Student: The target is a HEAT repeat domain-containing protein: MPTKDKPRDPVDQMLKSKNILERMDAVDILQRRGDKEKILELIYSESWHLRQKAQEALISFGESIIEMVRPLLNEKFWYVRSAAINILGELGDTESFSKIKTFLKEKNETVRNSAALTLIKLLKKDDKLKEQLDKDERILIENILKNLKEFELLEVLRTE

The starting minibinder is: QINADKLSMREFLEFVQAFADGKLTKEEIKQFSPASLQSYIDKFLEPDDDGKYNEKNEEYKLLKKFLKAAQ

Structure prediction before any mutation:
């Protein structure tokens, strides 16, 4: 229970609103305030829209958020792992390339798709990372890209 | 016709909230492309590790209701 000298943050109630737009407005407020920790907590939400909004907000902070996001790659919820992969890809975190490769064999299809797409983004940033891909990993990425109809992205894997 | 997957997330959610509040007429709902609503919904139909879809998700249920009304 807050004391009378410390009013509750109205964002907390907005995040619990049944009104989808009010929940989105809460994330905008957190983003403008730079409240990285509260936004990161929203990656654990079961709400797809809230997670997507939080993901976009975290990306807007740039490279400063990478160290806070990397541990989410080890979380038990598949949607948390998927969000982390996507955020790190958008931010160009080439240090996570080796870890993200391990998600190409994940049971969850969304996680596998996120991994393949993110590895392509990292390869576009540093094509020397191709040397870390074995034949099986290349085939896995190629098959995922074909299934997603991302045929133009296959060119990134060419060694020429 | 309105393509849900071509709207920004905020723009689409304004329609979704209006639908939830009963503020859209049947004519307004019918302007949405059912295929584009299905495409948007497919973003939520990601199977868990056991291949099961979360059909109890409130956002999913609301969007399925919207799709049904647009068909």
């Amino acid at each position: 229970m807050p004391t009378k000298d410390k009013p509750r943050d109205p964002v907390d109630q907005m995040l619990k609103s049944k009104n989808i737009l009010e929940r989105m407005d809460a994330v905008d407020i957190l983003q403008r305030r730079g409240d990285k920790e509260k936004i990161l907590e929203l990656i654990y939400s079961e709400s797809w829209h809230l997670r997507q909004k939080a993901q976009e907000a975290l990306i807007s902070f740039g490279e400063s958020i990478i160290e806070m996001v990397r541990p989410l790659l080890n979380e038990k919820f598949w949607y948390v792992r998927s969000a982390a992969i996507n955020i790190l890809g958008e931010l160009g975190d080439t240090e996570s390339f080796s870890k993200i490769k391990t998600f190409l064999k994940e049971k969850n299809e969304t996680v596998r798709n996120s991994a393949a797409l993110t590895l392509i983004k990292l390869l576009k940033k540093d094509d020397k990372l191709k040397e870390q891909l074995d034949k099986d990993e290349r085939i896995l990425i190629e098959n995922i890209l074909k299934n997603l109809k991302e045929f133009e992205l296959l060119e990134v894997l060419r060694t020429e | 016709q309105i393509n849900a997957d071509k709207l920004s997330m905020r723009e689409f959610l304004e329609f979704v909230q209006a639908f939830a509040d009963g503020k859209l007429t049947k004519e307004e709902i019918k302007q949405f492309s059912p295929a584009s609503l299905q495409s948007y919904i497919d973003k939520f139909l990601e199977p868990d590790d056991d291949g099961k879809y979360n059909e109890k998700n409130e956002e999913y249920k609301l969007l399925k209701k919207f799709l049904k009304a647009a068909q």

Tutor: Every structure and outcome here is a prediction, and none rests on a binding measurement.

Student: What happens when the binder takes p.Glu14Asp, p.Tyr40Arg and p.Lys43Asp?

Tutor: Predicted binding is greatly reduced. In helix 1, the shorter Asp14 only grazes target Leu21, where glutamate rested. In helix 3, Arg40 gives up tyrosine's hydrogen bond to target His49 and just brushes target Trp48. Position 43 makes no lasting contact either way, so the other changes are likelier causes. The starting design remains the baseline.

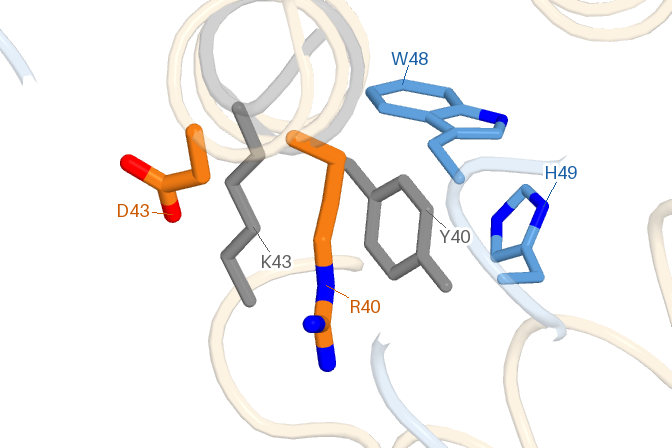
The binder's p.Tyr40Arg and p.Lys43Asp with target Trp48 and His49; old side chains are gray, new ones orange and target residues blue. These views use one predicted model apiece and draw its polar contacts as dashes; some don't hold up in repeat predictions, and the text doesn't count them.

Student: How about p.Met9Arg, p.Phe44Leu and p.Asn57Phe?

Tutor: This variant is predicted to be damaging. Met9 lay against target His49; arginine instead pairs with target Glu56 but brings its positive charge near target Lys53. Leu44 preserves the contacts with target Trp48 and His49, while Phe57 cannot replace asparagine's hydrogen bond to the backbone of target Glu46. The new salt bridge seems insufficient compensation.

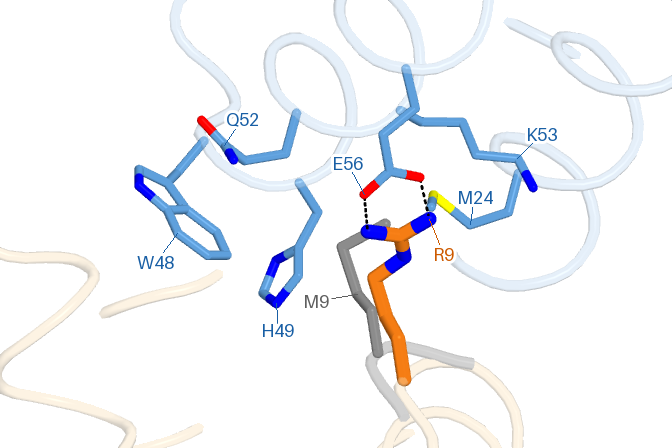
The binder's p.Met9Arg near target His49, Lys53 and Glu56.

Student: And p.Leu13Val, p.Gln17Pro and p.Phe44Tyr?

Tutor: Predicted binding is sharply reduced, and no reliable binding arrangement emerges. In the baseline, Leu13 nestles against target Ile20, Met24 and His49, and Gln17 hydrogen-bonds to the backbone of target Ile20. Valine has less reach and proline may distort helix 1, though the hydroxyl added at 44 could also contribute.

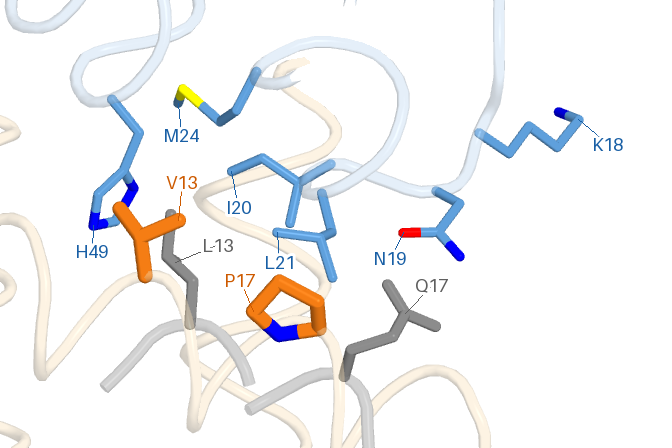
The binder's p.Leu13Val and p.Gln17Pro beside target Asn19, Ile20, Leu21 and Met24.

Student: What do p.Leu13Phe, p.Val16Leu and p.Phe44Gln do?

Tutor: They are predicted to be very damaging. Phe13 adds contact with target Trp48 and Leu16 reaches target Ile20, but target His49 loses its contacts with binder positions 9, 40 and 44. Extra bulk in helix 1, or the missing ring at 44, may unsettle the fit around that histidine.

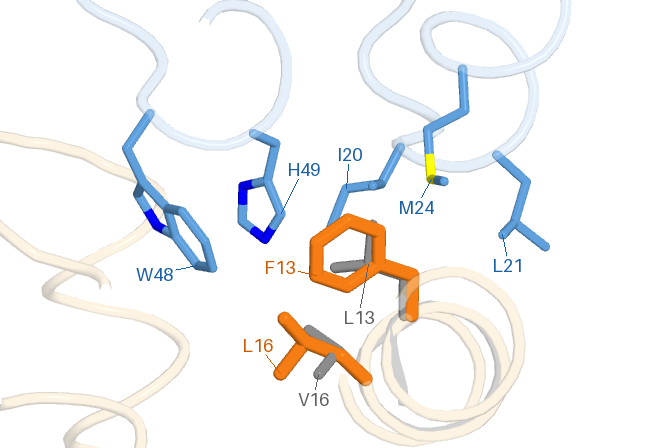
The binder's p.Leu13Phe and p.Val16Leu with target Ile20, Trp48 and His49.

Student: What about p.Lys56Arg, p.Asn57Asp and p.Glu59Asp?

Tutor: Predicted binding is improved, and this variant becomes the baseline. The hydrogen bond from loop position 57 moves from the backbone of target Glu46 to that of target Trp48. In helix 4, Asp59 retains the salt bridge to target Arg23 and a hydrogen bond to target His49, and touches target Ile20. Position 56 stays out of contact. Short acidic side chains plausibly suit this polar patch, though their individual effects are unresolved.

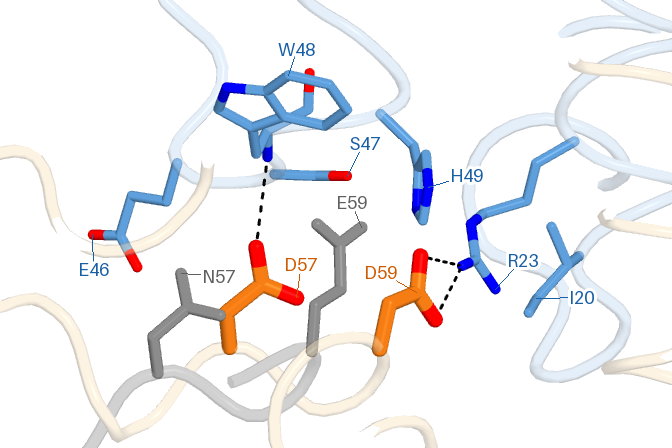
The binder's p.Glu59Asp and p.Asn57Asp near target Arg23, Glu46, Trp48 and His49.

Student: How do p.Phe44Trp, p.Leu62Ala and p.Leu63Tyr fare?

Tutor: The set is predicted to be severely damaging. Trp44 stays against target Trp48 and adds a backbone hydrogen bond, Ala62 loses a faint touch on target Ile20, and Tyr63 hydrogen-bonds to target His49. Meanwhile, binder Tyr40 loses its bond to that histidine. Crowding is possible, but the contacts hardly explain so large a drop.

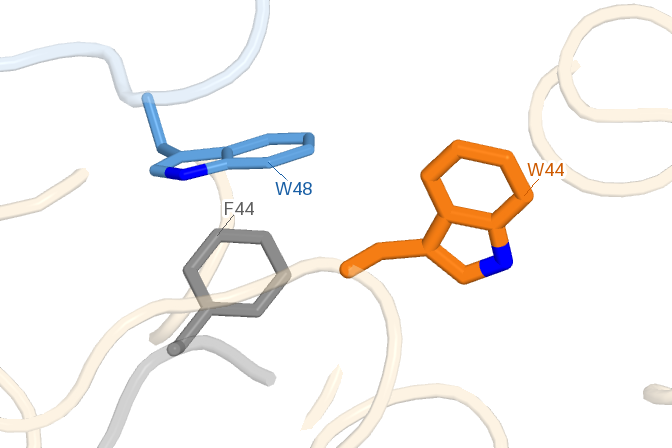
The binder's p.Phe44Trp beside target Trp48, with the old binder superimposed on the new pose.

Student: What comes of p.Glu46Pro, p.Pro47Leu and p.Asn54Asp?

Tutor: These loop mutations are predicted to be advantageous, and all are carried forward. Pro46 adds target Trp48 to glutamate's contacts with target Trp78 and Thr110. Leu47 forms backbone hydrogen bonds to target Asn108 and Thr110, which proline only skimmed in the baseline. Asp54 newly meets target Trp78, and binder Asp48 bonds to target Asn108 through backbone. Proline's ring suits aromatic surfaces, and relocating it may shape the loop better.

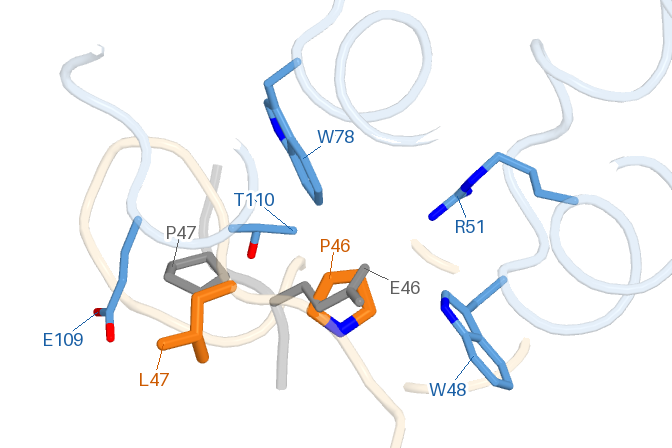
The binder's p.Glu46Pro and p.Pro47Leu with target Trp48, Trp78 and Thr110.

Student: And p.Asp48His, p.Asp49Ser and p.Asp54Phe?

Tutor: Predicted binding is reduced. Between them, these loop aspartates touched target Trp78 and Lys107 and hydrogen-bonded to target Asn108. None of the replacements holds a contact, and the binder shifts. The aspartates may help hold the loop in its binding shape.

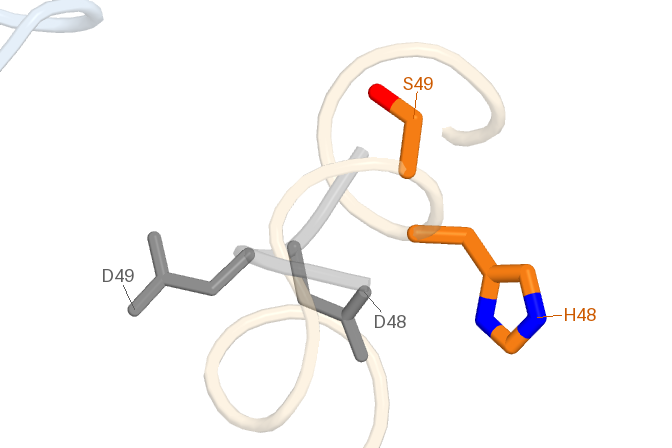
The binder's p.Asp48His and p.Asp49Ser, with the old binder overlaid on the new pose and no target residue near enough to draw.

Student: What about p.Leu13Glu, p.Pro46Leu and p.Leu47Phe?

Tutor: They are predicted to be highly damaging, leaving the binder's placement uncertain. Glu13 would put a charge where leucine met target Met24 and His49, probably a costly burial. The loop changes could also disturb the fit against the target's tryptophans.

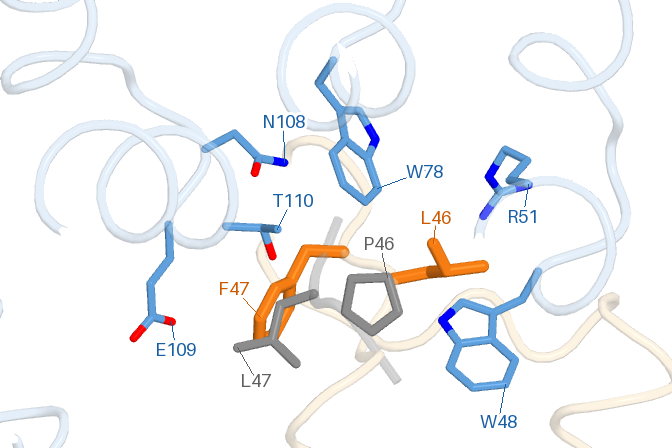
The binder's p.Pro46Leu and p.Leu47Phe near target Trp48, Trp78, Asn108 and Thr110.

Student: What happens with p.Thr25Ser, p.Phe44His and p.Glu58Ile?

Tutor: This combination is predicted to be tolerated, with binding essentially unchanged, so the baseline stays. Position 25 remains out of contact, and His44 preserves phenylalanine's interactions with target Trp48. Ile58 touches target Ser47 and sheds both a salt bridge to target Arg23 and a repulsion from target Glu46, effects that may cancel.

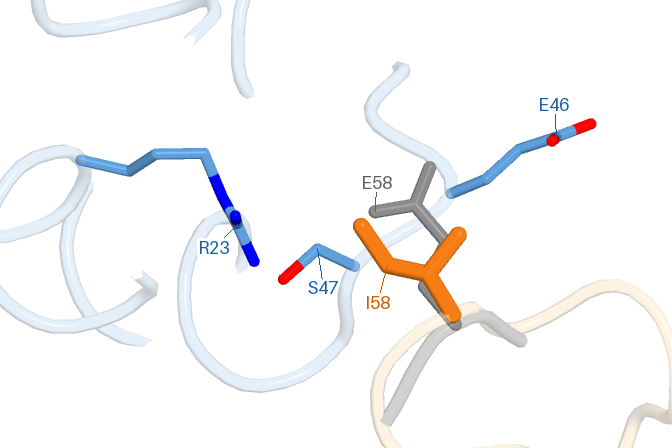
The binder's p.Glu58Ile with target Arg23, Glu46 and Ser47.

Student: How about p.Leu13Gln, p.Asp49Ser and p.Asp57His?

Tutor: Predicted binding is much reduced, with no trustworthy model of the complex. Gln13 makes a greasy contact polar, and Ser49 removes the aspartate that bonded to target Asn108. His57 removes the charge that now pairs with target Arg51 in the baseline. Any of these could matter.

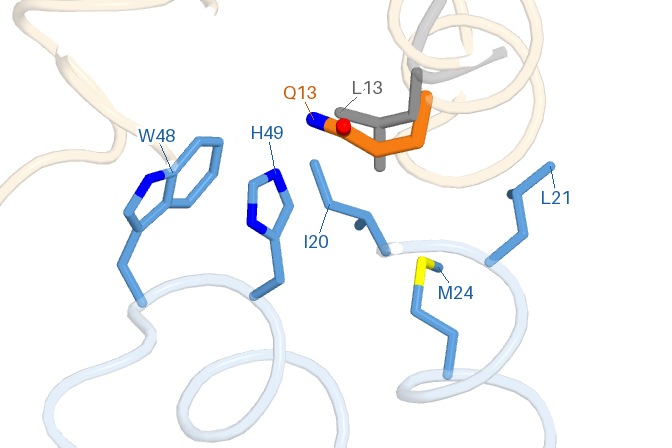
The binder's p.Leu13Gln near target Ile20, Met24 and His49.

Student: And p.Leu47Met, p.Asp49Ala and p.Leu63Val?

Tutor: A large reduction in binding is predicted. Met47 keeps the backbone bond to target Thr110, but positions 47, 48 and 49 all lose their bonds to target Asn108, and Asp48 leaves target Trp78. Position 63 contacts the target in neither form, so a loosened loop is the likelier explanation.

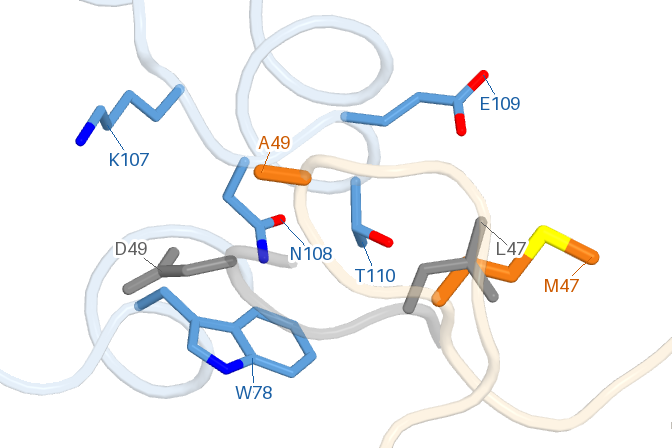
The binder's p.Leu47Met and p.Asp49Ala with target Lys107, Asn108 and Thr110.

Student: What do p.Leu13Phe, p.Tyr40Phe and p.Pro46Arg do?

Tutor: Together they are predicted to be strongly damaging. Phe13 trades target Met24 for Ile20 and Trp48. Phe40, lacking the hydroxyl, loses target His49, and Arg46 keeps target Thr110 but leaves both tryptophans. Both ends of the interface change, so the cause cannot be narrowed down.

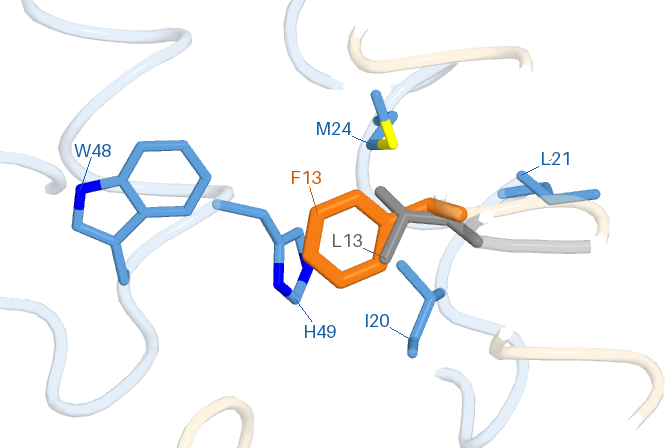
The binder's p.Leu13Phe among target Ile20, Met24, Trp48 and His49.

Student: What about p.Leu45Phe alone?

Tutor: It is predicted to be advantageous and joins the baseline. Leucine at this loop position had no stable contact, whereas phenylalanine lies against target Trp48 and His49. Binder Leu13 also gains target Leu21, while Asp49 leaves target Lys107. The credit belongs to this mutation, probably because a broad, flat ring fits the aromatic surface.

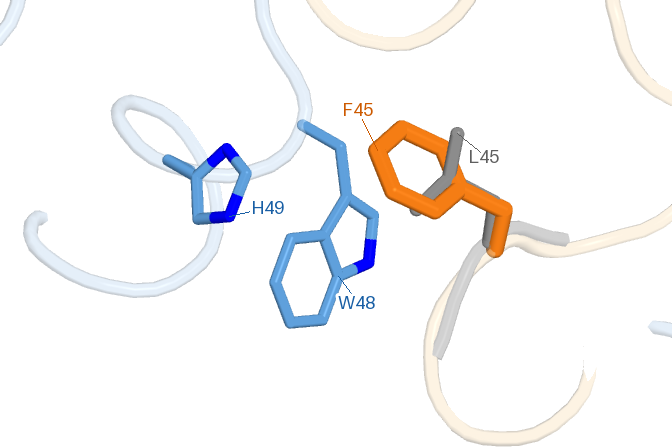
The binder's p.Leu45Phe beside target Trp48 and His49.

Student: How do p.Leu13Met, p.Gln17Phe and p.Leu47Glu fare?

Tutor: Predicted binding is heavily reduced, and the model finds no dependable way to seat the binder. Phe17 cannot make glutamine's bond to the backbone of target Ile20. Met13 remains hydrophobic but differs in shape, and Glu47 adds charge to an already acidic loop. These explanations remain guesses.

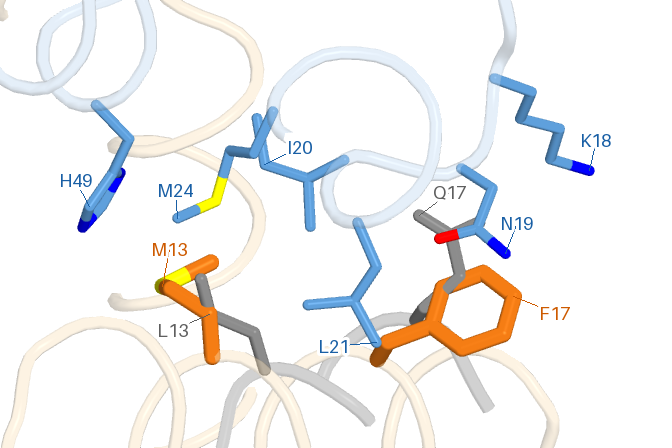
The binder's p.Leu13Met and p.Gln17Phe near target Asn19, Ile20, Leu21 and Met24.

Student: And p.Met9Gln, p.Phe45Leu and p.Pro46Glu?

Tutor: This variant is predicted to be damaging. Gln9 loses target Trp48, and Leu45 loses target His49. Glu46 keeps proline's partners and adds a hydrogen bond to target Trp48 and a salt bridge to target Arg51. Those gains apparently fail to offset poorer packing, consistent with the earlier benefit of Phe45.

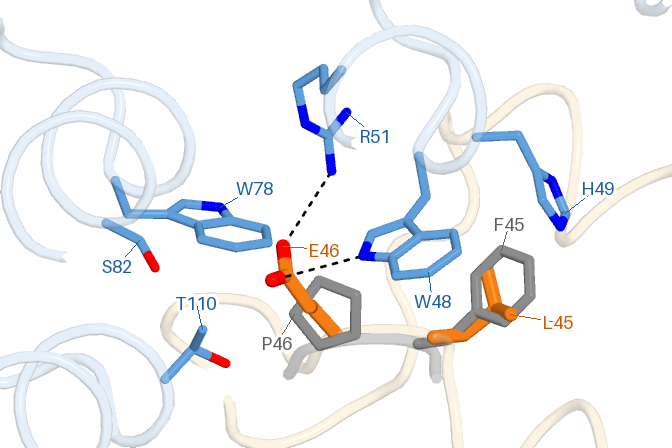
The binder's p.Pro46Glu and p.Phe45Leu with target Trp48, His49, Arg51 and Trp78.

Student: What comes of p.Leu13Phe, p.Phe45Ile and p.Asp59Tyr?

Tutor: Predicted binding is drastically reduced. Phe13 exchanges target Leu21 for Ile20 and Trp48, and Ile45 loses target His49. Tyr59 leans on target Ile20, Trp48 and His49 but forfeits aspartate's hydrogen bonds across target residues 47 to 49. Binder Tyr40 also loses its bond to target His49. Bulk seems a poor substitute for this polar network.

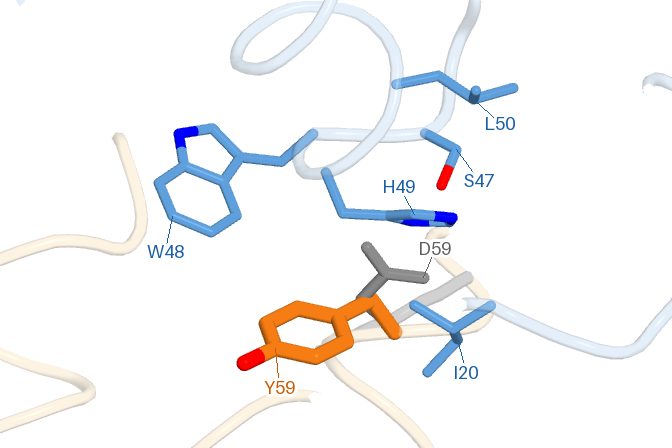
The binder's p.Asp59Tyr near target Ile20, Ser47, Trp48 and His49.

Student: Which design is best overall?

Tutor: The one that gained p.Leu45Phe and also carries p.Glu46Pro, p.Pro47Leu, p.Asn54Asp, p.Lys56Arg, p.Asn57Asp and p.Glu59Asp. Its predicted binding is greatly improved over the start, and its interface is modelled confidently. Its sequence is: QINADKLSMREFLEFVQAFADGKLTKEEIKQFSPASLQSYIDKFFPLDDDGKYDERDEDYKLLKKFLKAAQ

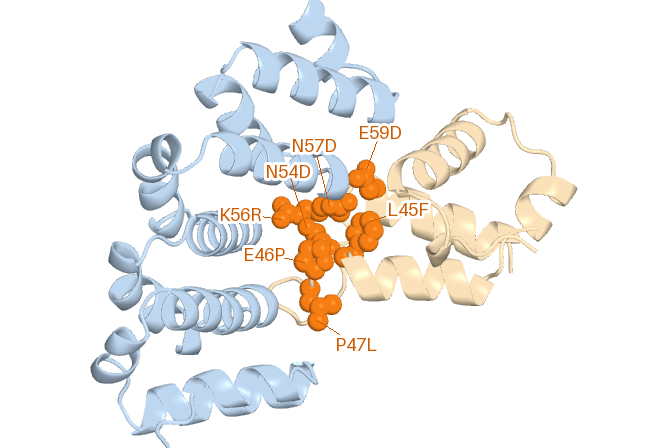
The final complex, with the target pale blue, the binder pale orange and side chains that differ from the start as orange spheres.

Student: What does this target want from a binder?

Tutor: The predictions favor surrounding target Trp48 and His49 with rings and nonpolar side chains: binder Met9, Phe44, Phe45 and Pro46, with histidine also tolerated at 44. Phe45 has the clearest individual support. Around that patch, they favor hydrogen bonds from Tyr40 and the short acids Asp57 and Asp59, with Asp57 also pairing with target Arg51.

On one flank, helix 1 offers Leu13 to target Leu21, Met24 and His49, Gln17 to the backbone of target Ile20, and Arg10 to target Asp25. On the other, Leu47 and the aspartates at 48, 49 and 54 hold the loop against target Trp78, Asn108 and Thr110.

The predictions disfavor replacing Leu13 or Gln17, losing the hydrogen bonds to target His49 or Asn108, and exchanging the loop's aspartates. Those warnings come from combined mutations, so no single change is proven responsible. Added bulk or a new salt bridge is no guarantee of better predicted binding when existing contacts are lost.